Questions and answers on an antibody Fv against Protein-L-isoaspartate carboxylmethyltransferase

What is the target? It is Protein-L-isoaspartate carboxylmethyltransferase from Microbacterium sp., and the sequence used here may be only one domain of it. Enzymes of this name are known for helping to repair damaged aspartate residues in proteins.

Target sequence: MAFPNAQTLQTWVDEFRDLGYPSAGTLRVLARDGDAATEDGLLTVHLADAETSIYVEPESSASERWLITLEARDEPITLDPAAMLRLAGELASVSALCAFLEARSIAARADRTA

Where does the antibody sit? The modelled site combines a face of strands with nearby loops. The strands offer a mixed surface: L30, L42 and V45 are greasy, T26, T44 and S53 are small and polar, and E51 and E57 are acidic. One loop, running from E71 to P76, is rich in negative charge, with E71, D74 and E75 close together and R73 among them.

What is the starting antibody? It is an Fv, a VH paired with a VL, and residues are numbered sequentially along each chain.

Starting design: VH: QVQLQQSGADLVRPGASVKLSCTASGFPYNLFKAHWVKQRPEQGLEWIGRINPLFPVTKYAPKFQDKATLTADTSSNTAYLQLSSLTSEDTAVYYCGRWIPPVSWGQGTTLTVSS VL: DIVMTQSQKLMSTSVGDRVSITCKASQIIRKYLAWYQQKPGQSPKPLIYLASNRLTGVPDRFTGSGSGTDFTLTINNVQSDDLADYFCLQLYQKGKTFGAGTKLELK

Predicted structure:
Amino acid sequence: MAFPNAQTLQTWVDEFRDLGYPSAGTLRVLARDGDAATEDGLLTVHLADAETSIYVEPESSASERWLITLEARDEPITLDPAAMLRLAGELASVSALCAFLEARSIAARADRTA
Amino acid sequence: QVQLQQSGADLVRPGASVKLSCTASGFPYNLFKAHWVKQRPEQGLEWIGRINPLFPVTKYAPKFQDKATLTADTSSNTAYLQLSSLTSEDTAVYYCGRWIPPVSWGQGTTLTVSS
Amino acid sequence: DIVMTQSQKLMSTSVGDRVSITCKASQIIRKYLAWYQQKPGQSPKPLIYLASNRLTGVPDRFTGSGSGTDFTLTINNVQSDDLADYFCLQLYQKGKTFGAGTKLELK
């Protein structure tokens, strides 16, 4: 299956945002080589309290599964219980986003084979 | 493999400002958390700060809070270090680096501040 | 904030020797310490991270040890190619700090 280009991924992310999930994080769609019209998109997520980058991308070009990578930190992080709870909410929203993107990938693949 | 290419050597007058650049390539995702370091022979290595261009989080060493400004351009995968109100103490080699795997350092930019 | 002290600024050695370079943190940093090598005119090169983990391509004669506040970089069987500046870097806090460095030179 073709990896969605950055423009398509941006559309799917905008649709997800319209669902009103409580995640406050910054979602950014980037082109892998800077050309949104023709290059695979990369979804990045900001974890506010953890100050950690998350990358969201398909498992492979042939897969409809979406995987989440938490980038390594330069230093350890210490959170109080309230910040930990907010982080848990952000992680739940990222998981929901991946499920949404998987559904969109399945639908887009079905449309191309139809 | 990440390669960090820094801008060329620069000679500037005291009181001016300068903007040094660091461009990443060879990484499938062009963004990186960029660290900046100043090196003078007598002073060793000094950490200036870092920027993650994906969200507006910067951290500066206290010594550089009023001297340095870190910015980034995600479309060109380039991080910038701006130094203001230059003095002879700003004469140094400046490095950028990615300090999480894959670890990489730029080649350094020599800045000379001379009247 | 965290001061990293390398008490030896200069160490003279001979090829084949065993050398220990020390680094002391002003507060506990557990194992969040890296060691770097730098030769004249070159960028710093990472050797060790998390106090004891060698990066890929670093010879096993380089050994990092320590935890808490006291850390050591040991070079067994020193080679002429090992003559360089060595410095530690704490990675425990958001604000990073370097040691002042230890120059290793040939007797």

How does it hold on at the outset? In the model, VH Y29 and L31 lie on the strands near L30, R32 and L42, while VH L54 and F55 cover T44, H46 and E51. VH R50 forms salt bridges with D74 and E75, and VH I100 rests on the same acidic loop. From the VL, Y32 and Y92 touch P76, K94 pairs with E51, and K96 pairs with E75.

How are the mutants judged? Structures and verdicts alike come from computation, not from measurement, so whether any of these antibodies really binds is unknown. Each mutant is compared with the incumbent, the best design so far, and replaces it only if it is predicted to be better.

Rate VH Y29S/N30D/L31Y as a modification to the binder's binding.
Prediction: Harmful, most likely. The incumbent stays. All three residues are in CDR-H1. In the incumbent, Y29 packs against the target's R32 and L42 and hydrogen-bonds to E57, L31 packs on L30, and N30 has no lasting contact. The mutant's placement is too uncertain to assign new contacts. Serine is much smaller than tyrosine and may leave the strand surface poorly covered, but the three mutations cannot be separated.

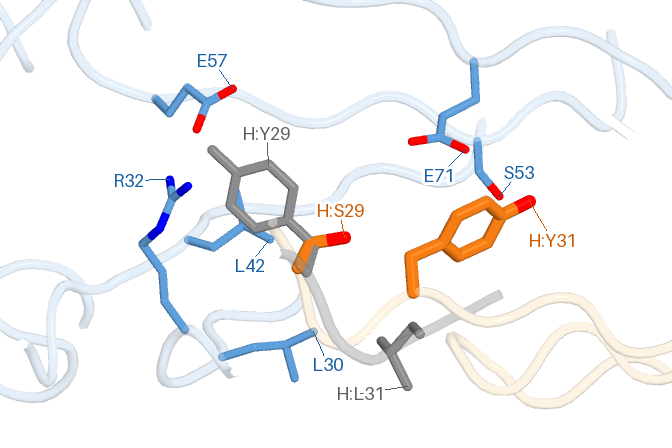
VH Y29S and L31Y in close-up, with the old side chains gray, the new ones orange and target residues such as L30, R32, L42 and E57 blue. Throughout, dashed lines are the polar contacts of just the one model drawn; a bond that most other predictions lack is treated as absent in the text.

What happens to binding if we go with VH L31W/R50P/F55W?
Prediction: Nothing much; it is roughly unchanged. The incumbent stays. In CDR-H1, W31 loses the steady contact that L31 has with L30. In CDR-H2, P50 cannot carry the charge that pairs R50 with D74 and E75, while W55 still packs on H46 and exchanges E51 for S53. The preserved aromatic ring at 55 may help offset the losses, though the contacts alone do not explain why losing the salt bridges costs so little here.

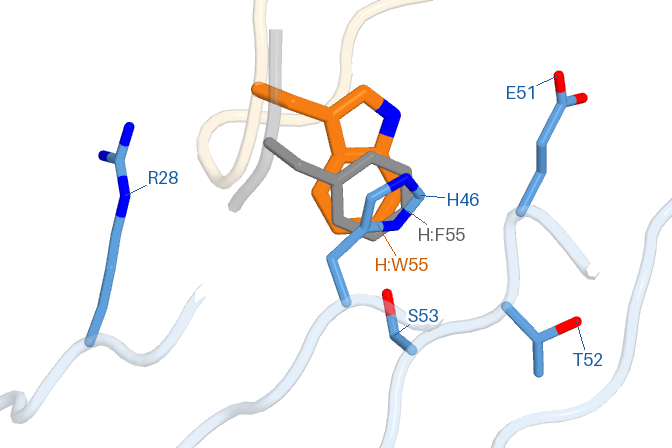
VH F55W in close-up, beside target residues including H46, E51 and S53.

Is VH H35A/R50N/L54Q an upgrade?
Prediction: No, a downgrade. The incumbent stays. H35, in CDR-H1, hydrogen-bonds to D74; R50, in CDR-H2, bridges D74 and E75; and L54, also in CDR-H2, packs on T44 while its backbone hydrogen-bonds to R28. No reliable contacts can be read for the replacements. Alanine lacks a polar side-chain group and asparagine lacks a charge, so a weaker hold on the acidic loop is a reasonable inference. The share owed to each mutation stays unknown.

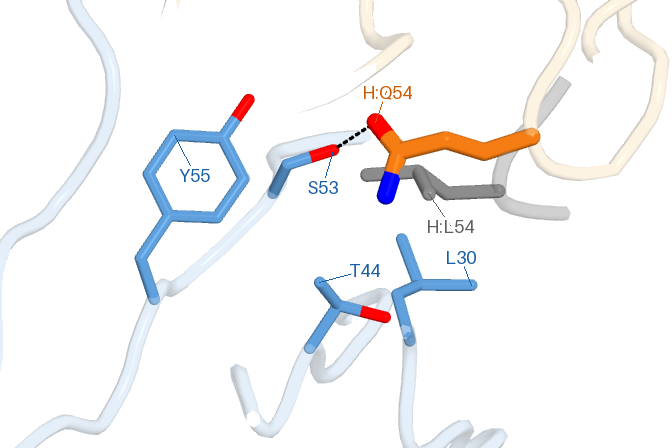
VH L54Q in close-up, with the target's L30, T44, S53 and Y55.

Could you kindly advise me whether VH R50K/N52V with VL Y32R weakens or strengthens the grip of this binder on the target?
Prediction: It weakens it. The incumbent stays. K50 keeps the positive charge of R50 in CDR-H2, but its pairing with D74 and E75 cannot be confirmed in the mutant. N52, in the same loop, has only a slight contact with S53 before the change. In CDR-L1, Y32 packs on P76, and arginine replaces that aromatic ring with a flexible charged chain. Losing the ring may contribute, but the set does not show which mutation matters most.

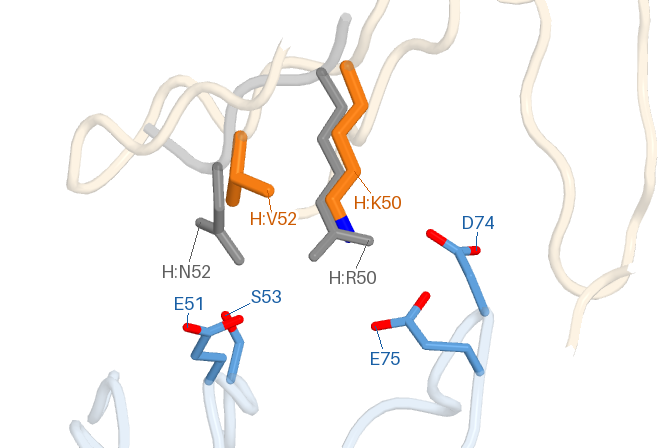
VH R50K and N52V in close-up, with the target's E51, S53, D74 and E75.

Classify the effect of VH H35R with VL K96Y on interface affinity: enhancing, neutral, or detrimental?
Prediction: Detrimental, and by a large margin. The incumbent stays. VH H35 hydrogen-bonds to D74 from CDR-H1, and VL K96 forms a salt bridge with E75 from CDR-L3. The mutant gives no dependable picture of what either new side chain touches. Tyrosine is uncharged, so it cannot replace the lysine's charge pairing with E75, which may be part of the loss. Arginine is also much bulkier than histidine, and the two effects are not isolated.

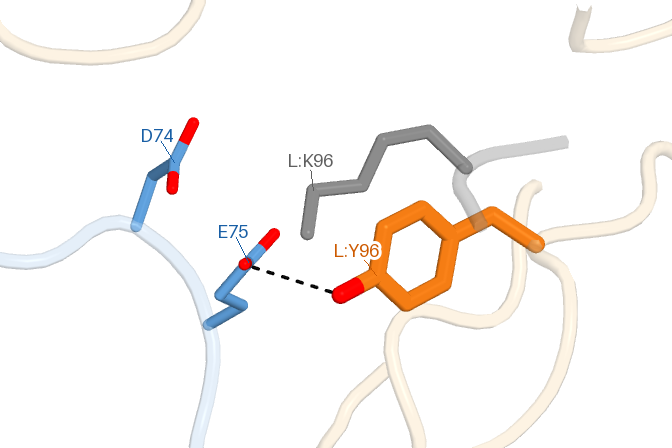
VL K96Y in close-up, with the target's D74 and E75.

Can you tell me, please, whether binding to the target gets worse or better with the VH Y29V variant?
Prediction: Most likely neither. The incumbent stays. Y29, in CDR-H1, packs on R32 and L42 and hydrogen-bonds to E57. V29 keeps only the packing on L42. Valine is smaller but still greasy, so the surviving contact with a greasy partner may be enough to hold the predicted affinity level.

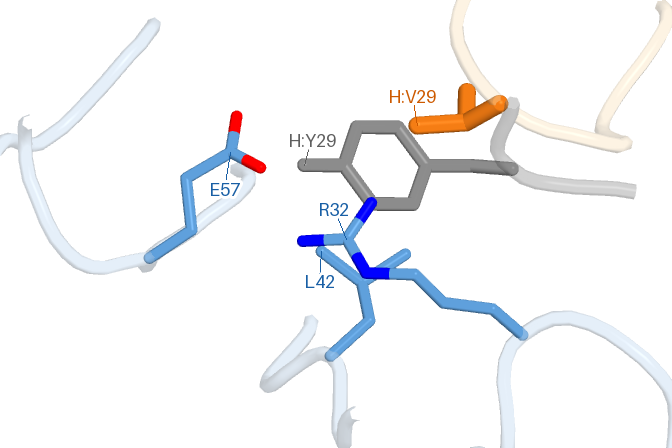
VH Y29V in close-up, with the target's R32, L42 and E57.

Rate VH F55S as a modification to the binder's binding.
Prediction: Harmful, most likely. The incumbent stays. F55 sits in CDR-H2 and packs its ring on H46 and E51. Serine is small and polar, and no trustworthy contacts can be assigned to it. As this is a single mutation, the predicted loss belongs to position 55, and the missing aromatic bulk is the likely reason.

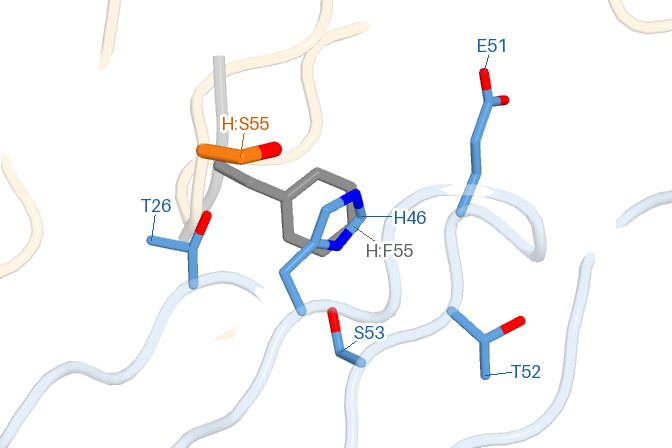
VH F55S in close-up, with target residues including T26, H46, E51 and S53.

What happens to binding if we go with VH N30P with VL L91K?
Prediction: It improves, and this mutant becomes the incumbent. N30, in CDR-H1, has no steady partner before the change, whereas P30 packs on L30, R32 and L42. In CDR-L3, residue 91 has only marginal contact with D74, E75 and P76 both before and after. The new greasy contact from proline is a plausible source of the gain. A lysine near acidic residues could also help, and the pair does not settle the matter.

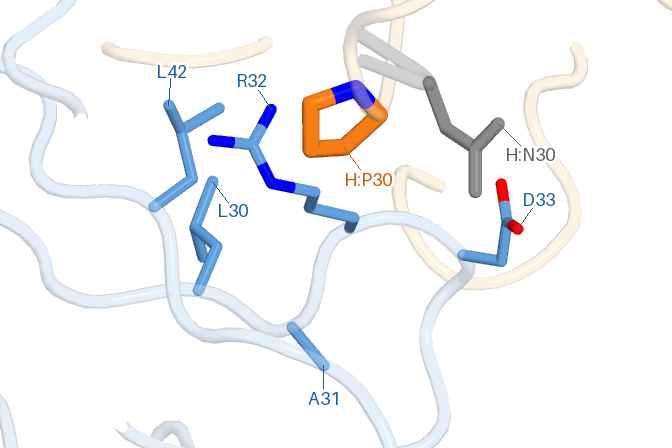
VH N30P in close-up, with target residues including L30, R32 and L42.

Is VH F55W an upgrade, now that P30 and K91 are in place?
Prediction: No, more of a sidegrade. The incumbent stays. In this background F55 packs on V45 and H46, and W55 does the same. Elsewhere, VH P30 loses its packing on R32 and VH N52 loses a hydrogen bond to S53. One large aromatic side chain replaces another, which probably explains why the predicted binding holds.

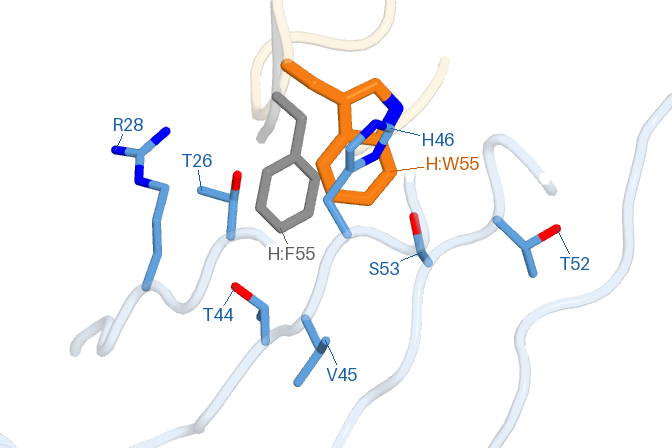
VH F55W in close-up, with target residues including T44, V45, H46 and S53.

Could you kindly advise me whether VL Y32T weakens or strengthens the grip of this binder on the target?
Prediction: It weakens it. The incumbent stays. Y32, in CDR-L1, packs on P76. T32 still reaches P76, but the neighbouring VL Y92 no longer packs there. Threonine is smaller and has no ring, so the likely cost is a thinner cover over the proline.

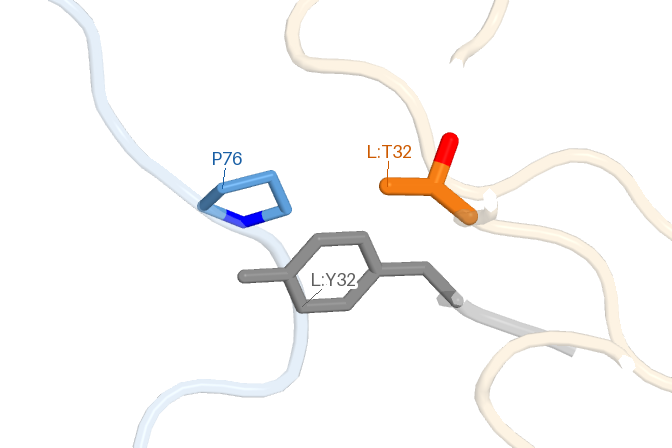
VL Y32T in close-up, with the target's P76.

Classify the effect of VH K33R/L54V/P101E on interface affinity: enhancing, neutral, or detrimental?
Prediction: Enhancing, and this mutant becomes the incumbent. In CDR-H1, K33 has a salt bridge with D74, while R33 has one with both E71 and D74. In CDR-H2, L54 packs on Y55 and its backbone hydrogen-bonds to R28; V54 makes only light contact with R28, T44 and S53. E101, in CDR-H3, has no steady target contact, like the proline before it. VL K96 also gains packing on D74. The added charge pairing at 33 is the most visible possible reason, but the mutations are not tested apart.

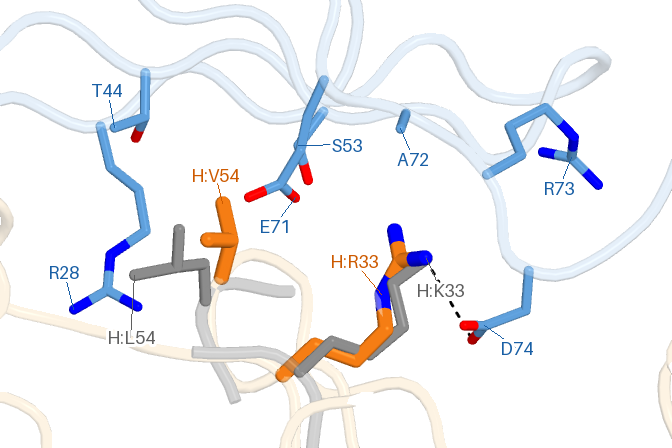
VH K33R and L54V in close-up, with target residues including R28, T44, E71 and D74.

Can you tell me, please, whether binding to the target gets worse or better with the VH I100V variant?
Prediction: Better, most likely, and this mutant becomes the incumbent. I100, in CDR-H3, packs on E71, A72 and D74; V100 keeps A72 and D74. VH F32 gains packing on T44, S53 and Y55, while VH P30 loses A31 and R32, and VH L31 loses L30. The slightly smaller valine may allow a more favourable arrangement around it, though this is only an inference from mixed gains and losses.

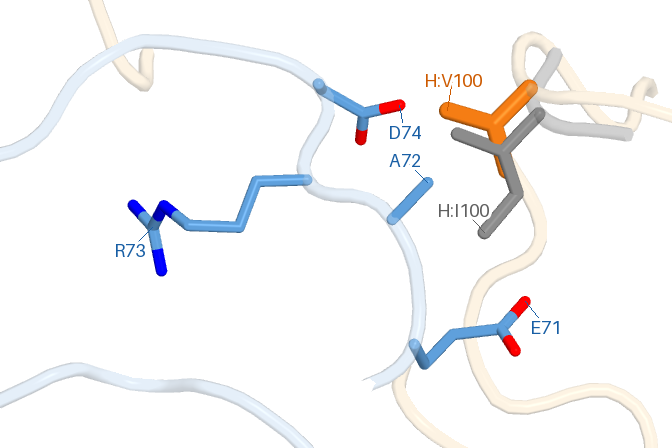
VH I100V in close-up, with the target's E71, A72, R73 and D74.

Rate VH A34L/V57I/W99F as a modification to the binder's binding.
Prediction: Neutral, most likely. The incumbent stays. Residue 34, in CDR-H1, has no steady target contact in either form. In CDR-H2, I57 packs on H46 just as V57 does, and in CDR-H3, F99 keeps the slight contact that W99 has with D74. Each replacement stays greasy, which fits the small net effect.

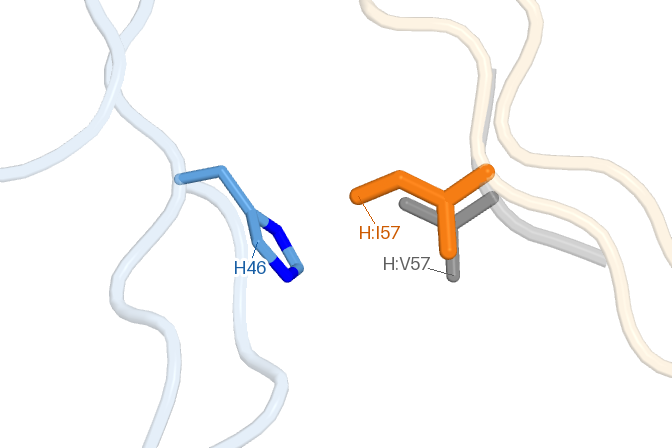
VH V57I in close-up, with the target's H46.

What happens to binding if we go with VH P30G?
Prediction: Binding gets weaker. The incumbent stays. P30 packs on L30 and L42 from CDR-H1, and G30 has no steady contact. VH F32 also loses T44 and S53, and VH Y29 loses its packing on E57. VH R33 gains a salt bridge with E71 and a side-chain hydrogen bond to the backbone of A72, yet the prediction still falls. Glycine has no side chain to cover the two leucines, which is the likely reason.

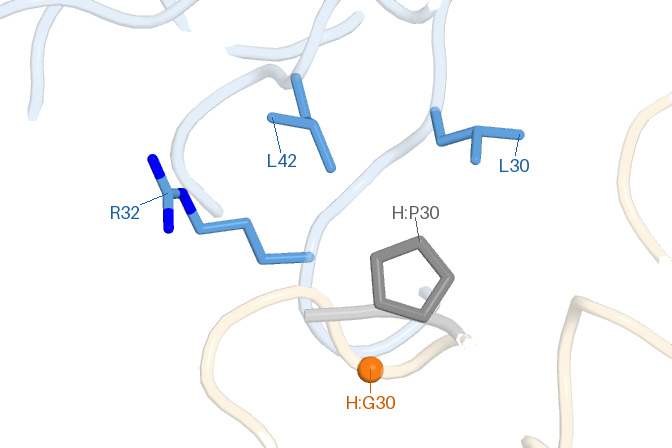
VH P30G in close-up, with the target's L30, R32 and L42.

Is VH A34L an upgrade when made alone?
Prediction: No, more of a sidegrade. The incumbent stays. Neither A34 nor L34 touches the target steadily. VH R50 loses its salt bridge with D74, and VH T74, in the framework, loses a hydrogen bond to R28. Those losses would suggest some harm, so the contacts do not explain the unchanged verdict.

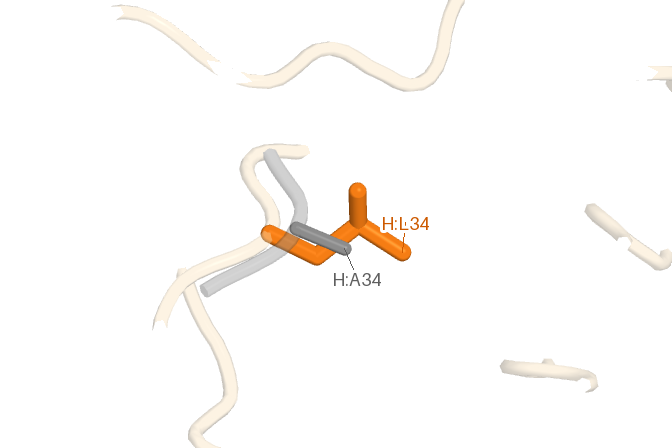
VH A34L in close-up, where no target residue is close enough to be drawn.

Could you kindly advise me whether VH R98H/W99K weakens or strengthens the grip of this binder on the target?
Prediction: It weakens it. The incumbent stays. Both positions are in CDR-H3. R98 forms a salt bridge with E71, and H98 has no steady contact. W99 barely reaches D74, and K99 does not hold it either. VH V100 also loses its packing on A72, and the side chain of VH R33 loses its hydrogen bond to the backbone of E51. The lost charge pairing with E71 is a likely contributor, though the two mutations come together.

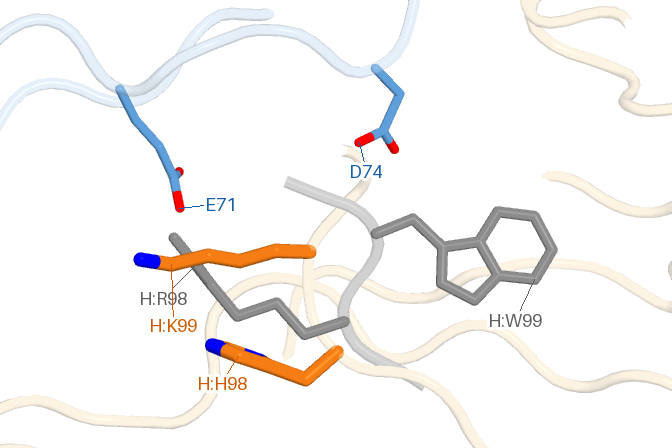
VH R98H and W99K in close-up, with the target's E71 and D74.

Which design is best overall? It is the incumbent formed when VH I100V joins the earlier accepted mutations. Relative to the start it carries VH N30P/K33R/L54V/I100V/P101E and VL L91K. It is predicted to bind far better than the starting design, with moderate confidence in its modelled interface.

Final design: VH: QVQLQQSGADLVRPGASVKLSCTASGFPYPLFRAHWVKQRPEQGLEWIGRINPVFPVTKYAPKFQDKATLTADTSSNTAYLQLSSLTSEDTAVYYCGRWVEPVSWGQGTTLTVSS VL: DIVMTQSQKLMSTSVGDRVSITCKASQIIRKYLAWYQQKPGQSPKPLIYLASNRLTGVPDRFTGSGSGTDFTLTINNVQSDDLADYFCLQKYQKGKTFGAGTKLELK

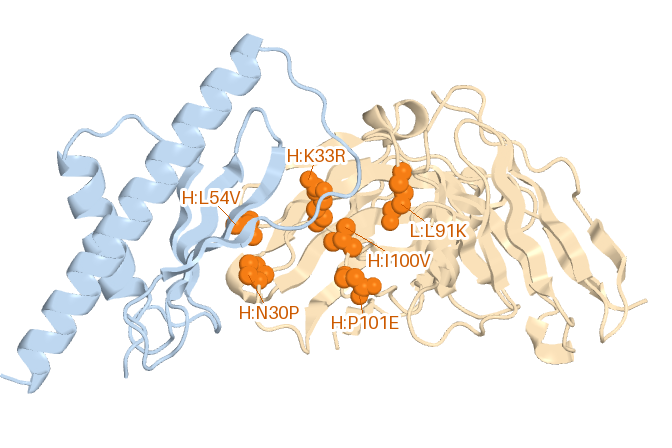
The whole final complex, with the target pale blue, the binder pale orange and the side chains that differ from the start shown as orange spheres.

What does this target want from a binder? The predictions favor greasy cover on the strands and positive charge facing the acidic loop. At VH 30, proline is preferred to glycine, and it also arrives in a winning pair when it replaces asparagine. VH 29 accepts tyrosine or valine; serine appears only in a losing group. VH 55 calls for a large aromatic side chain: phenylalanine and tryptophan are about equal, while serine is worse.

For the acidic loop, arginine at VH 33 and VH 98 and lysine at VL 96 are sensible choices, although each was tested only alongside other mutations. Histidine at VH 35 deserves the same cautious support. Arginine at VH 50 makes fitting salt bridges, but its importance is unsettled, since proline there appears in a group with roughly unchanged binding. Valine is favored over isoleucine at VH 100, and tyrosine over threonine at VL 32, where it covers P76.

What is best avoided? The predictions advise against stripping away the aromatic ring at VH 55 or VL 32, or the proline at VH 30. They also urge caution about removing positive charge opposite E71, D74 and E75. A new contact or a lost one is a clue rather than a verdict, because some mutants lose salt bridges with little predicted change.